Client: The target is a translation initiation inhibitor of the yjgF family, from Bacillota.

Target sequence: MNIFLKIGDSVPRDDCISEIVQLGDFVYLSGQTGRGTTFHEQCVTACYRVIDVLKDLDLRIDHIVKFTVYLTDISLKDQFISVFKNFVEAPYPAMTIVEVSALENDAMIEIEGIGVNTLRHEKSMQSSNCSDCDDQPTH

Starting binder: SLEREEAELKYKKKQLHRDADYLVLMLKRIAAKAKEVEENKGKGERWEELKEQLQSMIDFYEALHKIFLEEKAEYKERNREFQERKRRQ

A model of the two together, with the target as the first chain:
Amino acid sequence: MNIFLKIGDSVPRDDCISEIVQLGDFVYLSGQTGRGTTFHEQCVTACYRVIDVLKDLDLRIDHIVKFTVYLTDISLKDQFISVFKNFVEAPYPAMTIVEVSALENDAMIEIEGIGVNTLRHEKSMQSSNCSDCDDQPTH
Amino acid sequence: SLEREEAELKYKKKQLHRDADYLVLMLKRIAAKAKEVEENKGKGERWEELKEQLQSMIDFYEALHKIFLEEKAEYKERNREFQERKRRQ
């Protein structure tokens, strides 16, 4: 067993696939398929599923540096981009968008990602800037 | 196994709570955008841009809310059936 792996809280898909894996600082997100009857619904839910799975490791979507997006119809790329814009701000992630013959569960979109957990570095920067930012605990 | 299914249901419940919190956040953002639209009424291209942004946010919210309700209903049924099986064992 690799003792340096961290995984999310979900039960492994198909008894052998974690939704998210961290090894060292590197984060690997399994493909997230969309749900719903329309492409718009699938885009919204696929993007949101990425955010939700990342919360298992206290990560934000801006910790993902590279996305790969699989579509069953590449002509829908701009519709995907219009939804994706709701989740990201500059500096933007790298991205590849490709067409495939089919996706699991008859999905129209699947999103995977590779990220870096920078939380320890972020905390160090906060400490160096403000020693008085630690107010009394809210809980 | 019962243990596996219990773990799946526990995680799904946690996921639904996060979904609900996010939906509430989206409604607050929509309300703020609506105020911004009203404050810029009559300002040409800026006003049209803001209306388009507002509509995009509403469309996003409606899609996510629809799927949330479906997943919540599925969870309730699955959890009820699980509790019945667990009680019989």
């Amino acid at each position: 067993m690799n003792i340096f792996l961290k995984i999310g809280d979900s039960v492994p898909r198909d008894d052998c696939i974690s939704e998210i894996v961290q090894l060292g600082d590197f984060v690997y997100l399994s493909g997230q398929t969309g749900r719903g009857t329309t492409f718009h619904e699938q885009c919204v839910t696929a993007c949101y599923r990425v955010i939700d799975v990342l919360k298992d490791l206290d990560l934000r979507i801006d910790h993902i540096v590279k996305f790969t997006v699989y579509l069953t119809d590449i002509s829908l790329k701009d519709q995907f981009i219009s939804v994706f814009k709701n989740f990201v701000e500059a500096p933007y992630p790298a991205m590849t968008i490709v067409e495939v013959s089919a996706l699991e569960n008859d999905a129209m979109i699947e999103i995977e990602g590779i990220g870096v957990n920078t939380l320890r570095h972020e905390k160090s920067m906060q400490s160096s800037n403000c020693s008085d930012c630690d107010d009394q605990p809210t809980h | 196994s019962l243990e596996r299914e219990e773990a799946e249901l526990k995680y799904k419940k946690k996921q639904l709570h996060r979904d609900a919190d996010y939906l509430v956040l989206m409604l607050k953002r929509i309300a703020a955008k609506a105020k911004e639209v009203e404050e810029n009424k009559g300002k040409g291209e800026r006003w049209e841009e803001l209306k388009e942004q507002l509509q995009s946010m509403i469309d996003f919210y409606e899609a996510l809310h629809k799927i949330f309700l479906e997943e919540k209903a599925e969870y309730k049924e699955r959890n009820r059936e699980f509790q019945e099986r667990k009680r019989r064992q």

Consultant: All structures and binding outcomes here are computed predictions, not measurements.

Client: The first step swaps binder arginine 4 to asparagine and phenylalanine 60 to tyrosine. Arg4 touches target Val11, hydrogen-bonds to Pro12's backbone and forms a salt bridge with Asp15; Phe60 rests against target Val44 and Phe87. Is the predicted binding weaker or stronger?

Consultant: Much weaker, so the starting binder remains the reference, our best design so far. No reliable bound arrangement emerges. Losing arginine's contacts or crowding position 60 with a hydroxyl could each be responsible.

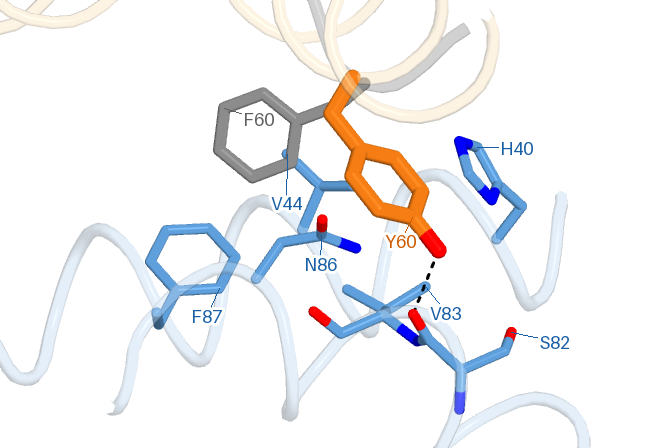
Binder phenylalanine 60 to tyrosine, with the old side chain gray, the new one orange, and target residues including Val44 and Phe87 blue. The close-ups each come from a single predicted structure, whose polar contacts are dashed; the discussion ignores those that don't recur across predictions.

Client: Next come glutamate 62 to lysine and isoleucine 67 to tyrosine. Glu62 has no lasting target contact, while Ile67 lies against target Arg35 and Thr45. Might this variant be expected to bind more poorly?

Consultant: No; it should bind better, and both swaps enter the reference. Tyr67 keeps those contacts and reaches target Tyr48, while binder Glu70 gains a salt bridge with target Arg35. Lys62 finds no partner, so broader packing by the ring is a plausible cause, though the swaps aren't tested separately.

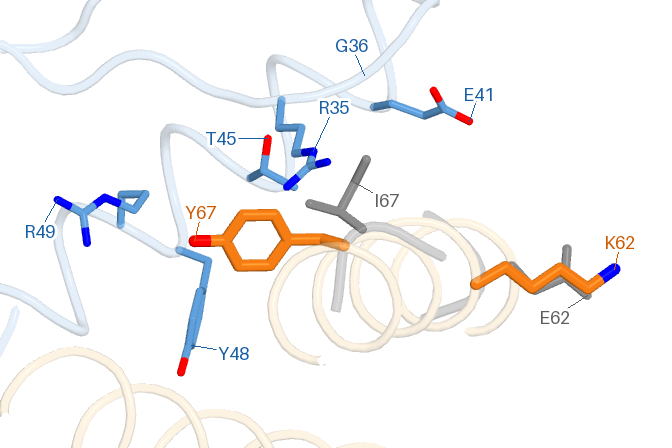
Isoleucine 67 to tyrosine and glutamate 62 to lysine, with target Arg35, Thr45 and Tyr48.

Client: Binder Ser56 only grazes target Asn86. Determine whether predicted binding rises after swapping serine 56 to asparagine.

Consultant: No, it stays flat, and the reference keeps serine. Asn56 brushes target Ser82 instead, apparently trading one marginal contact for another.

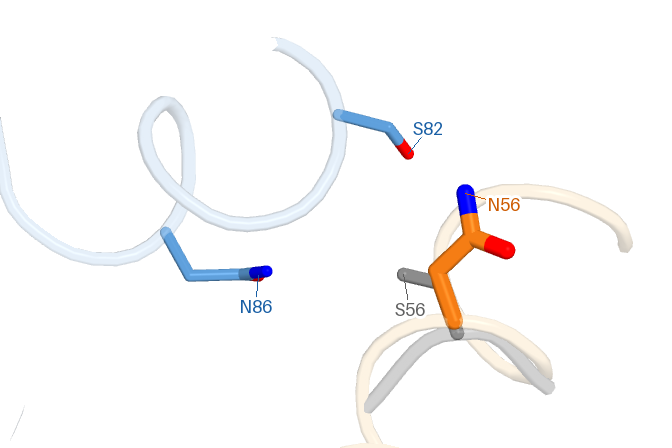
Serine 56 to asparagine, with target Ser82 and Asn86.

Client: Would phenylalanine 60 to alanine, removing the ring that meets target Val44 and Phe87, hurt how this binder sticks?

Consultant: No, it's predicted to help, actually, and Ala60 joins the reference. It still touches target Val44. Binder Tyr22 now reaches target Phe87, binder Ser56 hydrogen-bonds to target Asn86, and the backbone of binder Arg18 bonds to target Tyr48. Less bulk probably lets both binder helices settle against the target.

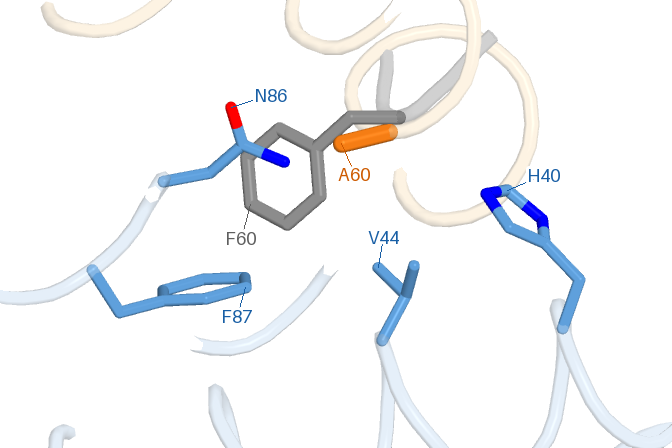
Phenylalanine 60 to alanine, with target Val44, Asn86 and Phe87.

Client: Take glutamine 15 to tyrosine, glutamate 70 to phenylalanine and glutamate 74 to tyrosine. Gln15 hydrogen-bonds to target Asp52, and both glutamates pair with target Arg35. Weaker or stronger?

Consultant: Far weaker in the prediction, so none is kept. Tyr15 touches target Asp52 and bonds to Asp56, but the other two rings find no stable partner, and binder Arg4 loses its contacts. Lost charge pairing and extra bulk at position 15 may both contribute.

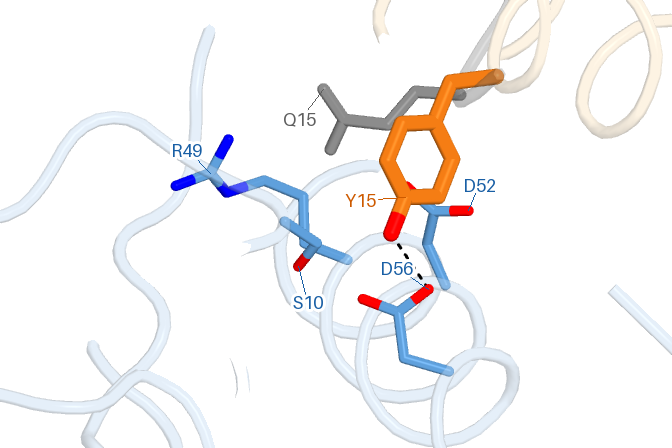
Glutamine 15 to tyrosine, with target Asp52 and Asp56.

Client: Val24, in the binder's first helix, makes no sustained target contact. Might valine 24 to alanine be expected to weaken binding?

Consultant: No; binding should be similar, and the reference stands. Alanine doesn't engage the target either, which likely explains the indifference.

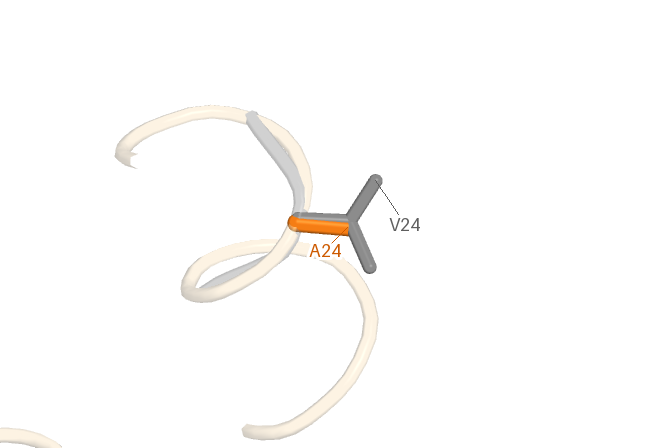
Valine 24 to alanine, with no target residue near enough to draw.

Client: Binder Asp19 touches and hydrogen-bonds to target Tyr48 but sits near the target's similarly negative Asp52. Binder Ala60 touches target Val44. Does predicted binding rise after aspartate 19 to methionine and alanine 60 to phenylalanine?

Consultant: No, it stays flat, and neither is kept. Met19 lies against target Tyr48 without the charge conflict. Phe60 meets target Val44, Val83 and Phe87, but binder Tyr22 loses its contact with Phe87. Since phenylalanine alone fares worse than alanine, relief at position 19 may offset its cost.

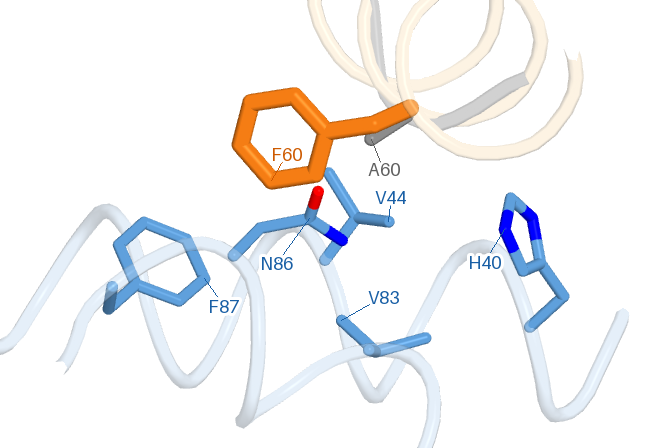
Alanine 60 to phenylalanine, with target Val44, Val83 and Phe87.

Client: Glu81, in the binder's second helix, has no regular target partner. Would glutamate 81 to arginine hurt binding?

Consultant: No, no real effect is predicted, so Glu81 stays. Arginine also lacks a partner. Elsewhere, binder Glu70 and Glu71 lose their salt bridges with target Arg35, while binder Tyr67 gains a hydrogen bond to target Arg49. Those bridges may be dispensable.

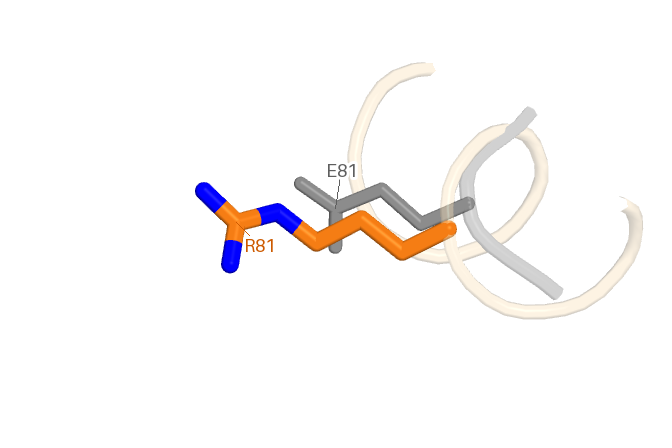
Glutamate 81 to arginine, with no target residue within drawing range.

Client: This step swaps glutamine 15 to aspartate and alanine 60 to histidine. Gln15 bonds to target Asp52, and Ala60 contacts target Val44. Is that binder weaker or stronger?

Consultant: Much weaker, as modelled, and both swaps are dropped. Asp15 puts a negative charge beside target Asp52. His60 touches target Val44 and Val83 and bonds to Asn86, but binder residues 18 and 19 lose their backbone bonds to target Tyr48. Repulsion and crowding are both plausible causes.

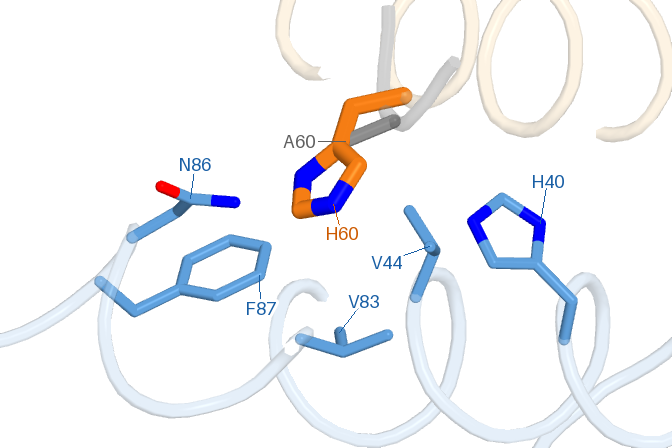
Alanine 60 to histidine, with target Val44, Val83 and Asn86.

Client: Binder Tyr67 spans target Arg35, Thr45 and Tyr48. Might the tyrosine 67 to valine variant bind more poorly?

Consultant: Yes, far poorer binding is expected, so tyrosine stays. Val67 touches target Arg35, Glu41 and Thr45 but misses Tyr48. Farther away, binder Arg4 loses target Val11, and binder Tyr11 loses target Asp56. A short, branched side chain probably fills this site poorly and shifts the binder's seating.

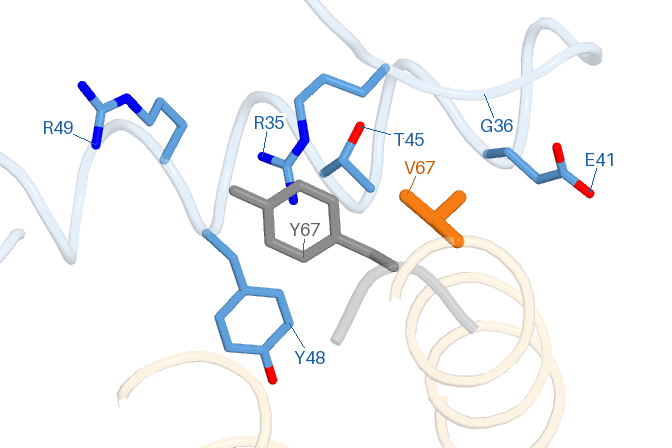
Tyrosine 67 to valine, with target Arg35, Glu41, Thr45 and Tyr48.

Client: Binder Ala63 nestles against target Glu41 and Val44. Determine whether predicted binding rises after alanine 63 to arginine.

Consultant: No, it falls sharply, and the reference keeps alanine. The variant can't be placed on the target with confidence. Arginine could in principle pair with target Glu41, but there is probably too little room.

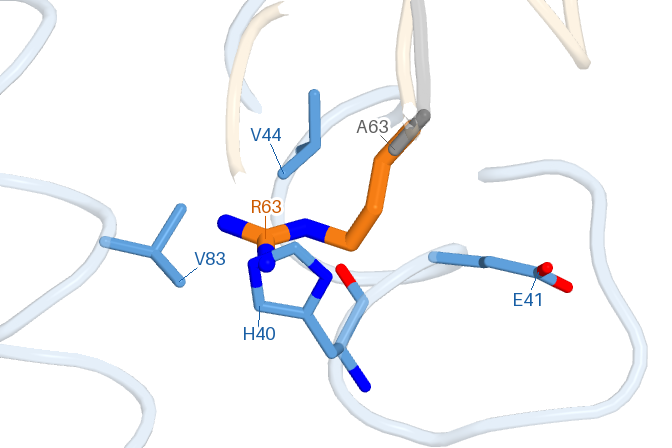
Alanine 63 to arginine, overlaid on the reference's bound position, with target His40, Glu41, Val44 and Val83.

Client: Binder Glu70 lies against target Arg35 and forms a salt bridge with it. Would glutamate 70 to tryptophan hurt how the binder sticks?

Consultant: No, the prediction shows no real effect, and Glu70 remains. Trp70 still rests on that arginine, so ring packing may compensate for the lost bridge, or the bridge may matter little.

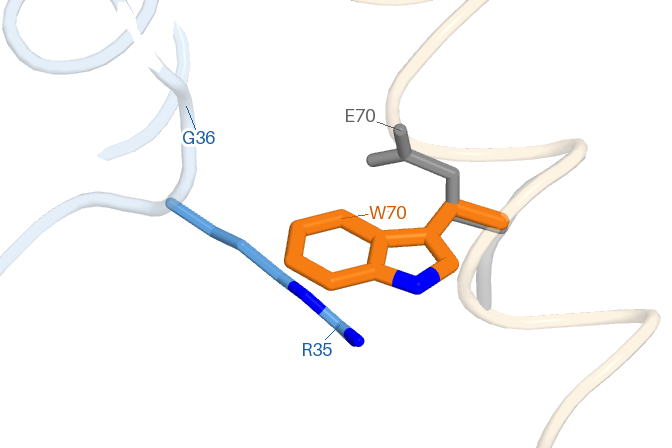
Glutamate 70 to tryptophan, with target Arg35 and Gly36.

Client: Now aspartate 19 to leucine, serine 56 to asparagine and alanine 60 to serine. Asp19 contacts target Tyr48 near Asp52, Ser56 bonds to target Asn86, and Ala60 touches target Val44. Weaker or stronger?

Consultant: Stronger, by prediction, and all three enter the reference. Leu19 keeps the packing and backbone bond to target Tyr48 without repelling Asp52. Asn56 bonds through its backbone to target Asn86; Ser60 also bonds to Asn86 while still touching Val44. Binder Leu64 gains target Val44 and Thr45, though binder Tyr67 loses target Tyr48. Charge relief and a small hydrogen-bonding residue at 60 may both help, but no single swap can take the credit.

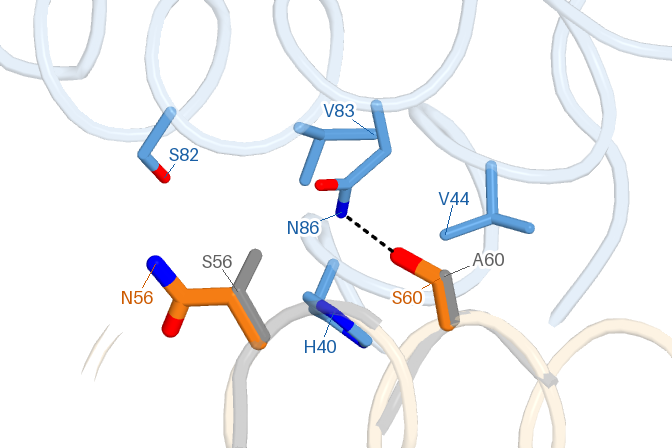
Alanine 60 to serine and serine 56 to asparagine, with target Val44 and Asn86.

Client: Consider aspartate 59 to leucine, lysine 66 to proline and tyrosine 67 to serine. Asp59 skims target His40, Lys66 pairs with target Glu41, and Tyr67 covers target Arg35 and Thr45. Might this variant bind more poorly?

Consultant: Yes, poorer binding is expected, and the reference holds. Leu59 still only skims the histidine, while Pro66 and Ser67 make no lasting contact. Those losses probably matter, and proline may also distort the helix.

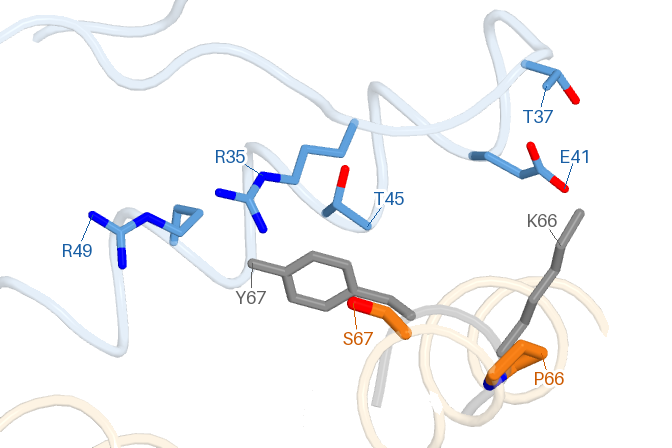
Tyrosine 67 to serine and lysine 66 to proline, with target Arg35, Glu41 and Thr45.

Client: Binder Lys14 forms a salt bridge with target Asp9. Does predicted binding rise after lysine 14 to isoleucine?

Consultant: No, it stays flat, so lysine is retained. Ile14 loses the bridge and replaces it with nothing, suggesting that this link to a target loop contributes little.

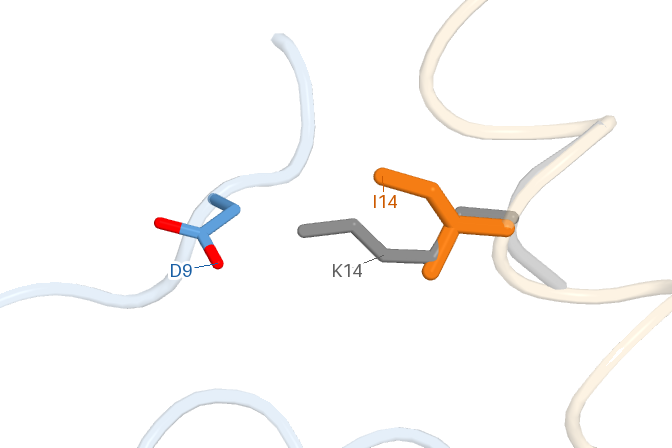
Lysine 14 to isoleucine, with target Asp9.

Client: This step combines glutamine 15 to asparagine, arginine 18 to lysine and leucine 19 to valine. Gln15 bonds to target Asp52, Arg18 bridges target Asp52 and Asp56 and touches Lys55, and Leu19 meets target Tyr48. Weaker or stronger?

Consultant: Much weaker binding is predicted, so none carries forward. Asn15 hardly reaches the target, Lys18 keeps only the bridge to target Asp52, and Val19 still meets Tyr48. Binder Tyr11 also loses its bond to target Asp56. Although each swap is conservative, this acidic patch may need glutamine's reach and arginine's multiple hydrogen-bond donors.

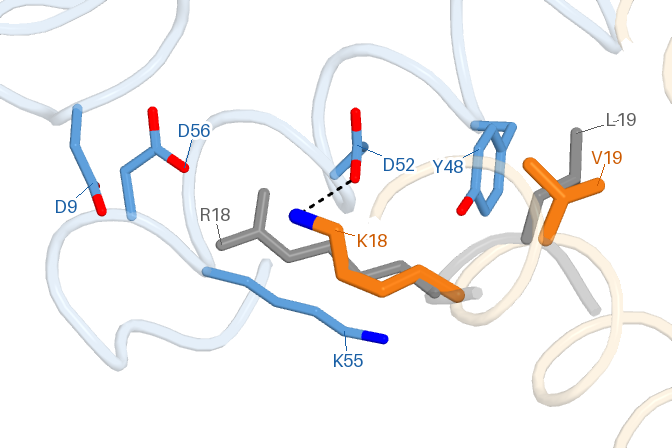
Arginine 18 to lysine and leucine 19 to valine, with target Tyr48, Asp52, Lys55 and Asp56.

Client: Next are leucine 19 to alanine, serine 60 to phenylalanine and glutamate 84 to alanine. Leu19 touches target Tyr48, Ser60 contacts target Val44 and Asn86, and Glu84 has no consistent partner. Should we expect poorer binding?

Consultant: Yes, poorer binding is predicted, and the reference is unchanged. Ala19 retains the contacts with target Tyr48, and Ala84 stays unengaged. Phe60 meets target Val44 and Phe87, but both hydrogen bonds to target Asn86 vanish. That fits bulk being unfavorable at 60, though shrinking residue 19 may contribute.

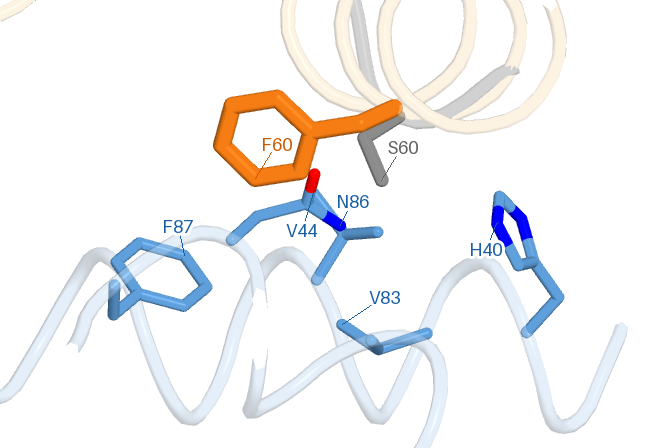
Serine 60 to phenylalanine, with target Val44, Asn86 and Phe87.

Client: The backbone of binder Asn56 bonds to target Asn86. Would asparagine 56 to glutamate hurt binding?

Consultant: No, little effect is expected, and asparagine stays. Glu56 bonds to target His40 and touches Val83, while binder positions 56 and 60 lose their bonds to target Asn86. The gains and losses seem to cancel.

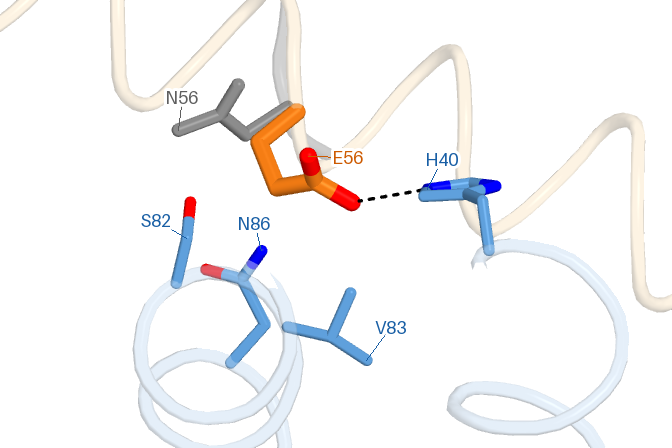
Asparagine 56 to glutamate, with target His40, Val83 and Asn86.

Client: Which design comes out best overall?

Consultant: The reference from the thirteenth step, predicted to bind far better than the start. It carries aspartate 19 to leucine, serine 56 to asparagine, phenylalanine 60 to serine, glutamate 62 to lysine and isoleucine 67 to tyrosine.

Final binder: SLEREEAELKYKKKQLHRLADYLVLMLKRIAAKAKEVEENKGKGERWEELKEQLQNMIDSYKALHKYFLEEKAEYKERNREFQERKRRQ

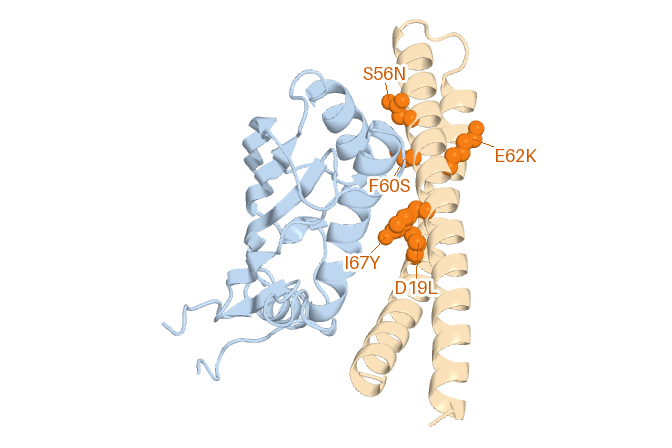
The final complex, with the target pale blue, the binder pale orange, and side chains that differ from the start as orange spheres.

Client: What does this target want from a binder?

Consultant: On the binder's first helix, the predictions favor hydrogen-bond donors with reach: Tyr11, Gln15 and Arg18 serve target Asp52 and Asp56, while Arg4 holds the target loop around Val11 and Asp15. An uncharged residue such as leucine at 19 suits target Tyr48, with binder Tyr22 covering target Tyr48, Ile51 and Phe87. These preferences rest on modelled contacts and combined swaps.

On the second helix, single swaps give firmer evidence for small residues at 60 and 63, facing target Val44, and for tyrosine at 67, over target Arg35 and Thr45. Serine at 60 can also bond to target Asn86. Binder Leu64 adds hydrophobic packing, and binder Lys66 pairs with target Glu41.

The predictions disfavor bulk at 60, arginine at 63, a small side chain at 67 and, less certainly, negative charge beside target Asp52 or proline in the contact helix. Binder positions 14, 24, 56, 70 and 81 tolerate the single swaps tried, so a close fit at the center appears to matter more than the outlying salt bridges at 14 and 70.